# Mutating a minibinder against ribosomal RNA large subunit methyltransferase H

The surface this minibinder covered was a patch of helices and neighbouring loops, with hydrophobic side chains flanked by polar and charged ones. It belongs to ribosomal RNA large subunit methyltransferase H from Epsilonproteobacteria, and the 86-residue binder met it mainly with its first two helices. All structures and binding effects described here were predicted by computation, and none was measured.

Target sequence: MNVINIYSIGKSEKDEFRPIEDHFIKLSSRYAKIAQQEIINREILKRQHRGIVSEIQESYSKVFEKYFKSEEYHIILDPTGKEMTTAKFAKIFLDNPKVNFFIGGAYGFERPFLNRGDLVLSISKFTMGHKIAKVVLLEQIYRALTINHNHPYHK

Starting binder: GKLDSWLSIVKTAFNIGKDQDNELAFLLLAKIAKLFAHQAEHIVKDEKRKNKIKSLLKEIQDLLKEPKKNLKKIQKVIDDLRKAVN

Co-folded model of the target and the binder:
């Protein structure tokens, strides 16, 4: 059974995205324990108000630092990352029992943070809001898990 | 394919809105349909297929102005969208 953590920048609120996120997490629960954590703090909010991109990006890196454990596989979502097939994505979960995803705020990630990931992944070259990106990611994780367990969800 | 993933998200949002009488799920579905149409513009090469997909997604957005009145119509357009995606 896979263990999957999704860390994202944002307020932990019950919004219109939560029911769809919970739906895919529940569907995946036969194959993986999926947890998500939304992280925001005063420093991020302060730097976002100032609007200096490099300072904002640094604040995202700082809050995610403690989640980089050496024995786990770390995937950073970024538009500049690799696109991959559903089959290649599914293989990641076969090879790596513990996977951590990192989703930045509106200003993206700095280069040093991207370099820390085992994979920098693009789910679309089209830019989308990070809440929609998380919904897409959760559907893609479910699809990958169904491939690995021979469930006919993927065509 | 990426189109199949977007279709699955559309169907999920619609079913949550319908089955749970959830107005927020219908609002999210409208946002999803708009983003899906934009994605189709970049992914689909065949102009007829691309225009059909975009037209169906626009129709879903319009019907979602009164989602409870248009449940059967929205479902029909989603079925047509599935055919166009496949």

Each design was made from, and compared with, the best one so far, called the working design.

## Design 1: L24Q

Leu24, in the binder's second helix, rested against the target's Glu16. Changing it to glutamine was predicted to be tolerated, without a gain, and the mutation was not kept. The new side chain made the same contact.

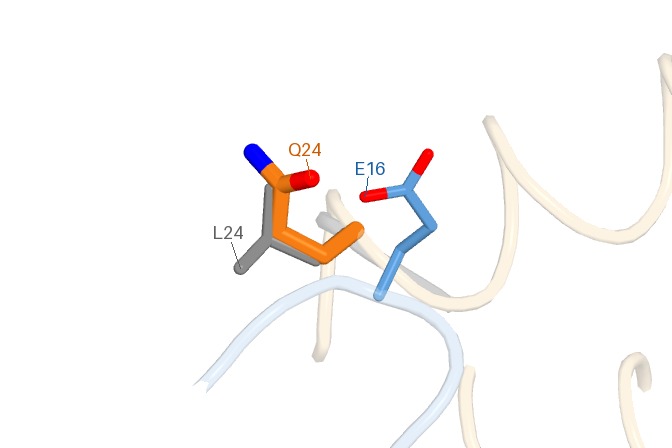
L24Q beside target Glu16, with the old side chain in gray, the new one in orange and the target in blue. Only one of the repeated predictions is pictured each time, with dashes for its possible hydrogen bonds; the text counts only contacts that most of the models share.

## Design 2: A13V

In the first helix, binder Ala13 only grazed target Ile20. Valine here scored below the working design, and no reliable bound arrangement emerged. The branched side chain may have needed more room than the site offered.

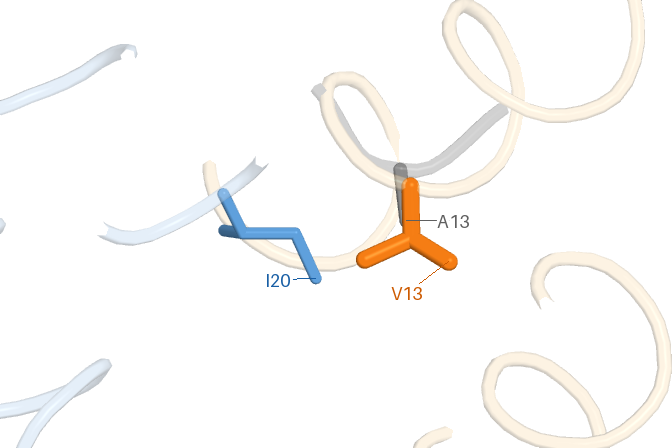
A13V next to target Ile20.

## Design 3: L35E

Binder Leu35, in the second helix, lay against target Ile132. Glutamate was far superior by the score, and L35E entered the working design.

Glu35 touched target Met128 as well as Ile132, and binder Trp6 gained a contact with Ile132. No salt bridge appeared. Glutamate's methylene groups may have supplied the packing while its charged tip stayed in water, though the contacts only partly explain so large a gain.

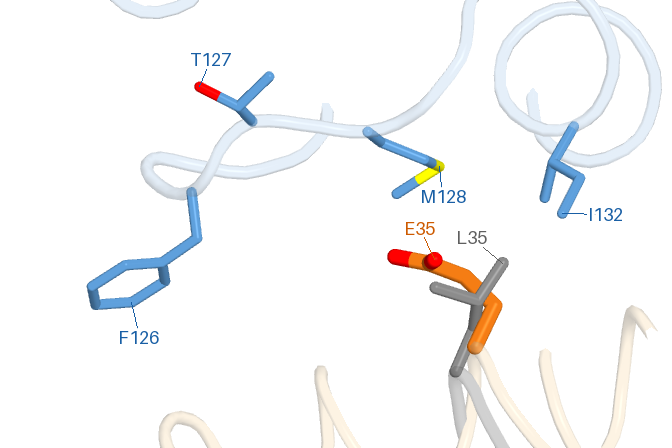
L35E with target Phe126, Thr127, Met128 and Ile132.

## Design 4: H42Y

Further along the second helix, binder His42 leaned on Phe126 in a target loop. Tyrosine scored about level with it and was not adopted. One aromatic ring had replaced another against the same partner, apparently adding little.

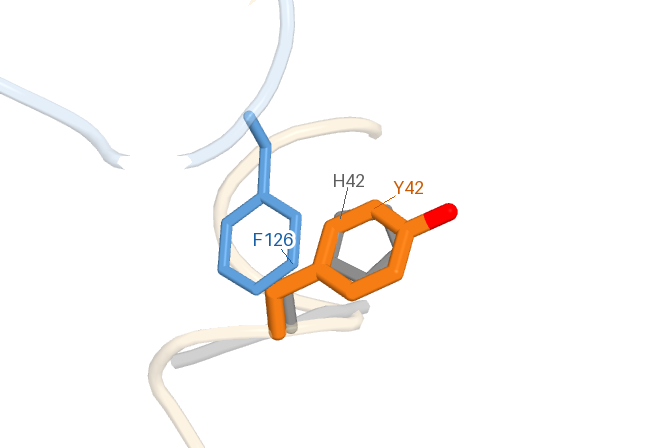
H42Y beside target Phe126.

## Design 5: L24Q

Binder Leu24, still against target Glu16, was again changed to glutamine, now alongside Glu35. This time the mutation was predicted to be advantageous, and it was carried forward.

Gln24 kept the Glu16 contact. An amide plausibly suits a charged neighbour better than leucine does, but the contacts do not explain why the benefit appeared only in this background.

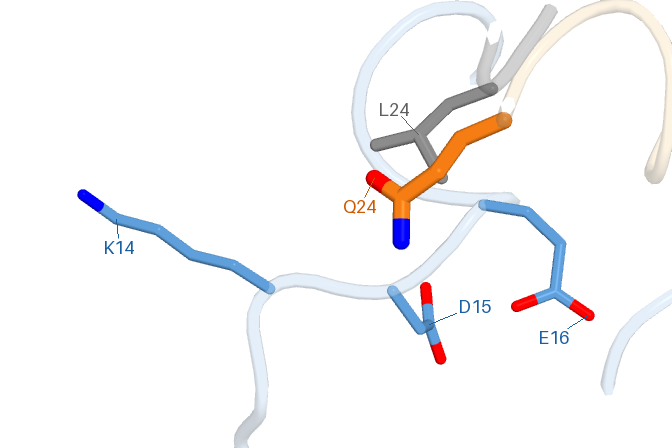
L24Q with target Lys14, Asp15 and Glu16.

## Design 6: A13L+I16V+L28F

These three binder positions surrounded target Ile20. Ala13 brushed it, Ile16 also met target Pro19 and His23, and Leu28 also met target Glu16 and Phe17. The combination scored far below the working design and gave no dependable placement on the target. Two enlarged side chains could have crowded the patch, but no single mutation can be blamed.

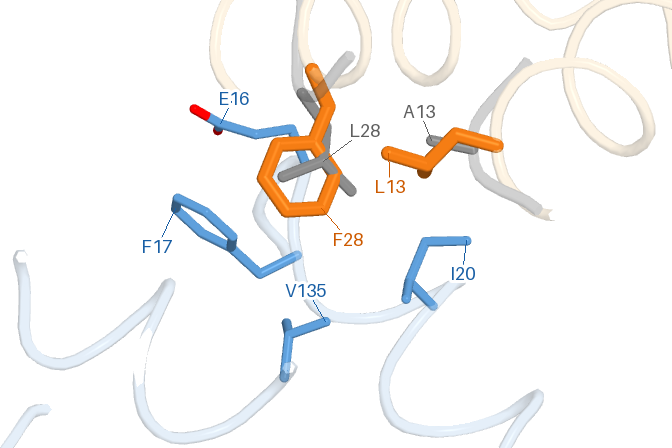
L28F and A13L with target Glu16, Phe17, Ile20 and Val135.

## Design 7: L28Y

Here binder Leu28, which reached from the second helix to target Glu16, Phe17 and Ile20, was changed alone. Tyrosine was predicted to be severely damaging. It kept all three partners and added target Val135, so wider contact did not mean a better fit. The ring was perhaps too bulky, or its hydroxyl costly to bury.

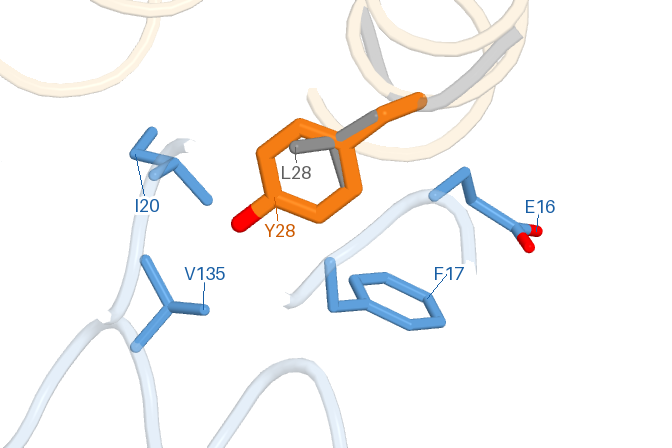
L28Y among target Glu16, Phe17, Ile20 and Val135.

## Design 8: S5D

Ser5, early in the binder's first helix, formed hydrogen bonds with target Glu139, Gln140 and Arg143. Aspartate was far inferior by the score, and the complex could not be modelled with confidence. A larger, negative side chain beside Glu139 was probably unwelcome, even with Arg143 nearby.

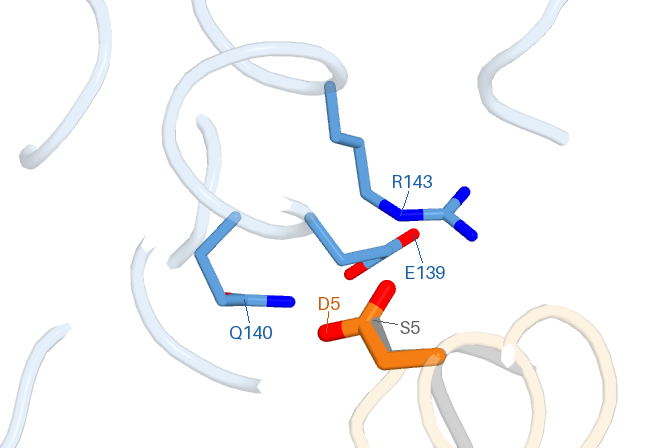
S5D laid onto the earlier design's pose, with target Glu139, Gln140 and Arg143.

## Design 9: S5Y

Tyrosine next replaced the same hydrogen-bonding serine. This design fell far below the working design in score.

Binder Tyr5 bonded to the backbone of target Ile123 and pressed against Val136, Glu139 and Gln140, while binder Ser8 gained packing with Glu139. The serine's three hydrogen bonds were gone, presumably because the ring carried its hydroxyl too far out.

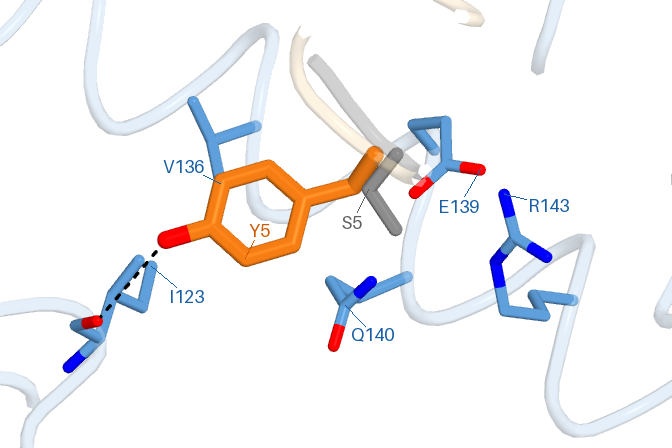
S5Y with target Ile123, Val136, Glu139, Gln140 and Arg143.

## Design 10: Q39M

From the second helix, binder Gln39 hydrogen-bonded to target Ser124 and lay against Met128. The change to methionine was predicted to be highly damaging.

Met39 found no lasting partner, and binder Trp6 and Glu35 both lost touch with target Met128. Methionine has similar length but no amide, which suggests that the hydrogen bond helped seat this loop against the binder.

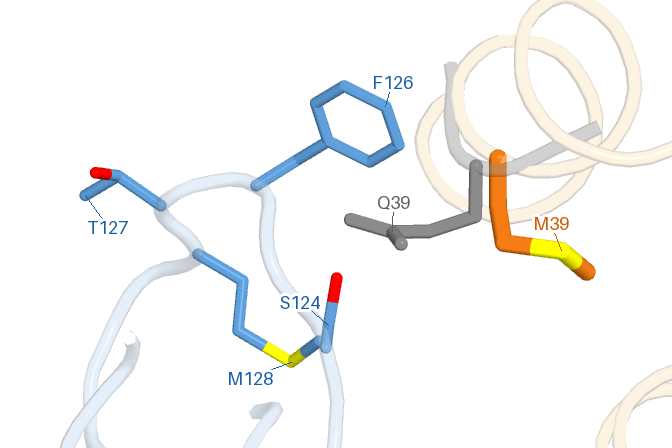
Q39M with target Ser124, Phe126, Thr127 and Met128.

## Design 11: S5A

This mutation removed the hydroxyl of binder Ser5, the partner of target Glu139, Gln140 and Arg143. The result was much inferior by the score. Alanine only skimmed those three residues. Since it added neither bulk nor charge, the lost hydrogen bonds were the likeliest cause.

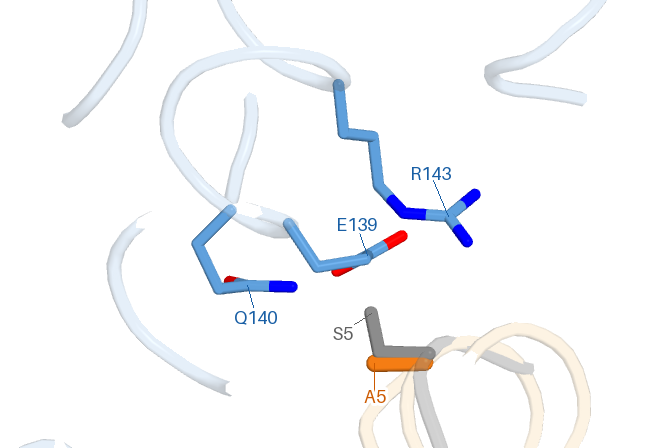
S5A facing target Glu139, Gln140 and Arg143.

## Design 12: I16L+Q24N+L28H

Binder Ile16 touched target Pro19, Ile20 and His23, binder Gln24 touched target Glu16, and binder Leu28 spanned target Glu16, Phe17 and Ile20. Together, their replacements scored below the working design.

Leu16 lost His23, and Asn24 had no stable contact. His28 hydrogen-bonded to the Glu16 backbone but let go of Ile20, as did binder Thr12. Binder Ala13, Lys31 and Ile32 gained packing with target Ile20, Glu16 and Phe17, respectively. Poorer coverage of Ile20 may have outweighed those gains, though the three effects cannot be separated.

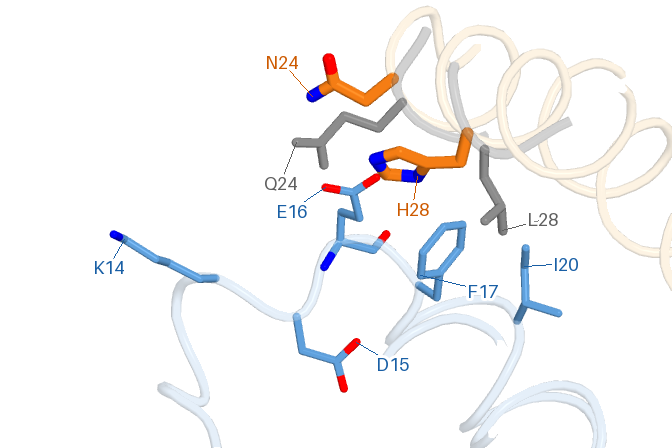
L28H and Q24N with target Lys14, Asp15, Glu16, Phe17 and Ile20.

## Design 13: S5K+K31Y+Q39F

All three original binder residues made polar links: Ser5 to target Glu139, Gln140 and Arg143, Lys31 by a salt bridge to target Glu16, and Gln39 to target Ser124. Replacing them was predicted to be very damaging, and no credible bound structure resulted. Losing several polar anchors at once is a plausible reason, with the share due to K31Y unknown.

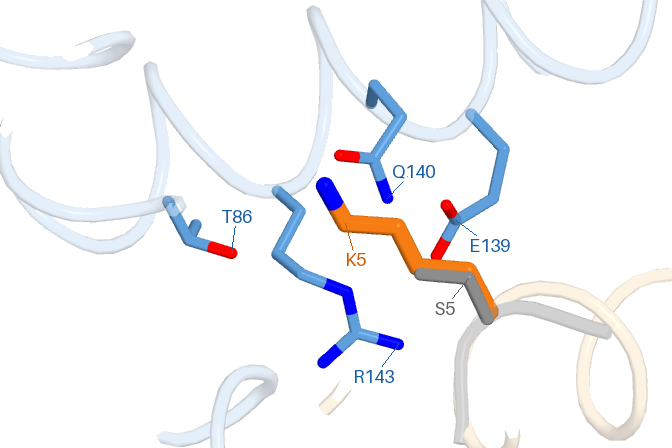
S5K from this variant, laid onto the earlier design's pose, with target Thr86, Glu139, Gln140 and Arg143.

## Design 14: H38I

Binder His38, in the second helix, made only glancing contact with target Phe126 and Thr127. Isoleucine was predicted to be tolerated but was not retained. It had no consistent target contact, so this position seemed to contribute little.

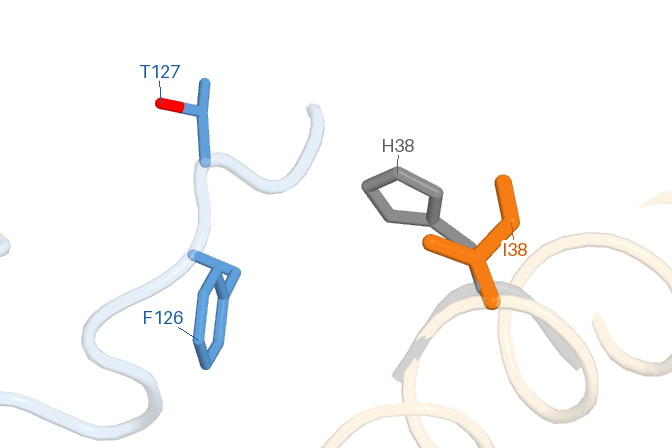
H38I near target Phe126 and Thr127.

## Design 15: S5K

Lysine was now tried alone in place of binder Ser5 and its bonds to target Glu139, Gln140 and Arg143. It scored far below the working design.

Lys5 reached the backbone of target Ile123 and lay along Val136 and Gln140, forming no salt bridge with Glu139. Binder Ser8 gained packing with Glu139, but binder Glu35 and Gln39 lost target Met128. The long side chain apparently overshot the serine's site.

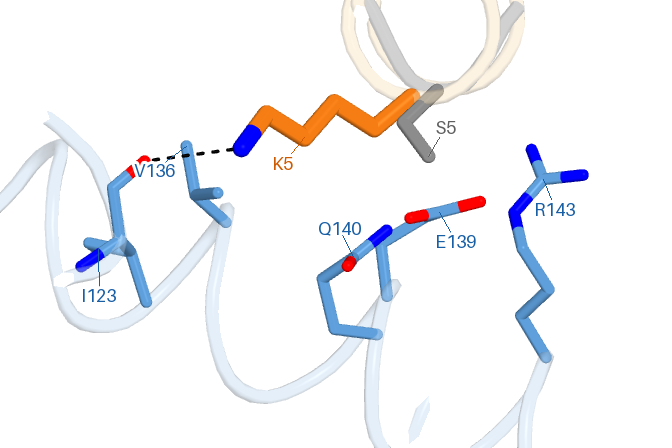
S5K with target Ile123, Val136, Glu139, Gln140 and Arg143.

## Design 16: K2L+W6F+I16L

In the first helix, binder Lys2 formed a salt bridge with target Glu83. Binder Trp6 covered target Met128, Ile132 and Val136, and binder Ile16 met target Pro19, Ile20 and His23. The triple mutant was superior by the score and became the working design.

Leu2 gave up the salt bridge and lightly touched target Ile123, Ser124, Val136 and Gln140. Phe6 kept all of tryptophan's partners, while Leu16 kept only Ile20. Binder Ser8 and Ile32 gained packing with target Glu139 and Ile132, respectively, and binder Gln39 bonded to the backbone of target Phe126, although Ser5 lost its bond to target Arg143. The helices may have settled more snugly, but the credit belongs to the set.

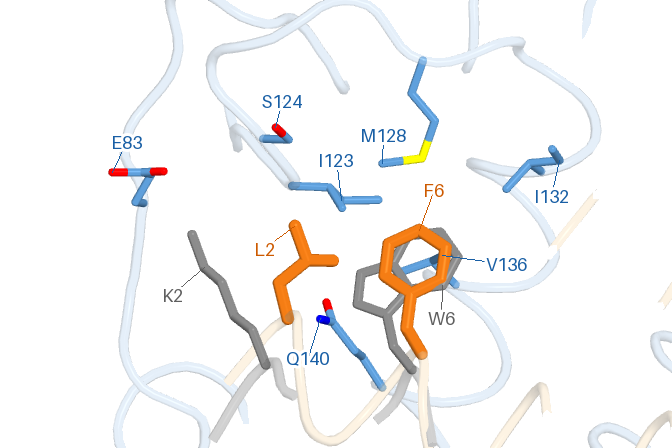
W6F and K2L with target Glu83, Ile123, Ser124, Met128, Ile132, Val136 and Gln140.

## Design 17: L27K

Leu27, in the binder's second helix, scarcely reached target Glu16. With lysine the score was essentially unchanged, and the working design stayed. Despite their opposite charges, Lys27 formed no persistent contact with Glu16, probably because it faced solvent.

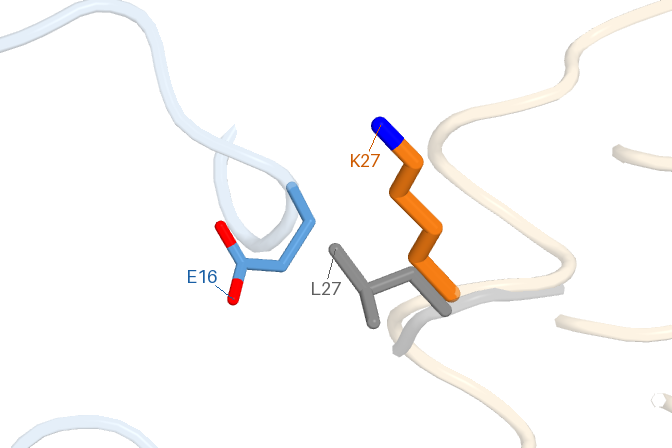
L27K near target Glu16.

## The resulting binder

Design 16 was the best overall. It carried K2L+W6F+I16L+L24Q+L35E, scored far above the start and had a confidently predicted interface.

Final binder: GLLDSFLSIVKTAFNLGKDQDNEQAFLLLAKIAKEFAHQAEHIVKDEKRKNKIKSLLKEIQDLLKEPKKNLKKIQKVIDDLRKAVN

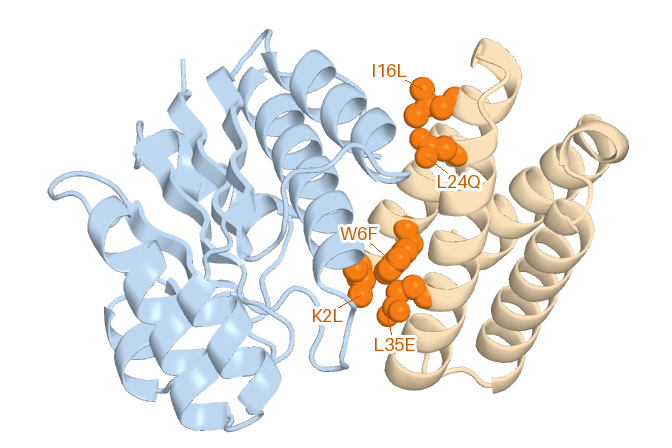
The final complex, with the target in pale blue, the binder in pale orange and side chains that differ from the start as orange spheres.

## What this target wants from a binder

The predictions favored a hydrophobic core of moderate bulk. Binder Phe6, Ile9 and Ile32 covered the target surface around Met128, Ile132, Val135 and Val136, while binder Thr12, Leu16 and Leu28 surrounded target Ile20. Alanine at binder position 13 and leucine at 28 scored above the larger side chains tried singly there.

They also favored two precise polar anchors on the binder: Ser5, small and able to hydrogen-bond to target Glu139 and Gln140, and Gln39, whose amide engaged the target loop around Ser124. Glutamate was strongly preferred to leucine at binder position 35, and with it in place, glutamine was preferred at 24. Binder positions 27, 38 and 42 were indifferent to the one replacement tried at each.

By these predictions, the changes to avoid are replacing either anchor and adding bulk at binder positions 13 or 28, even when the larger side chain reaches more of the target.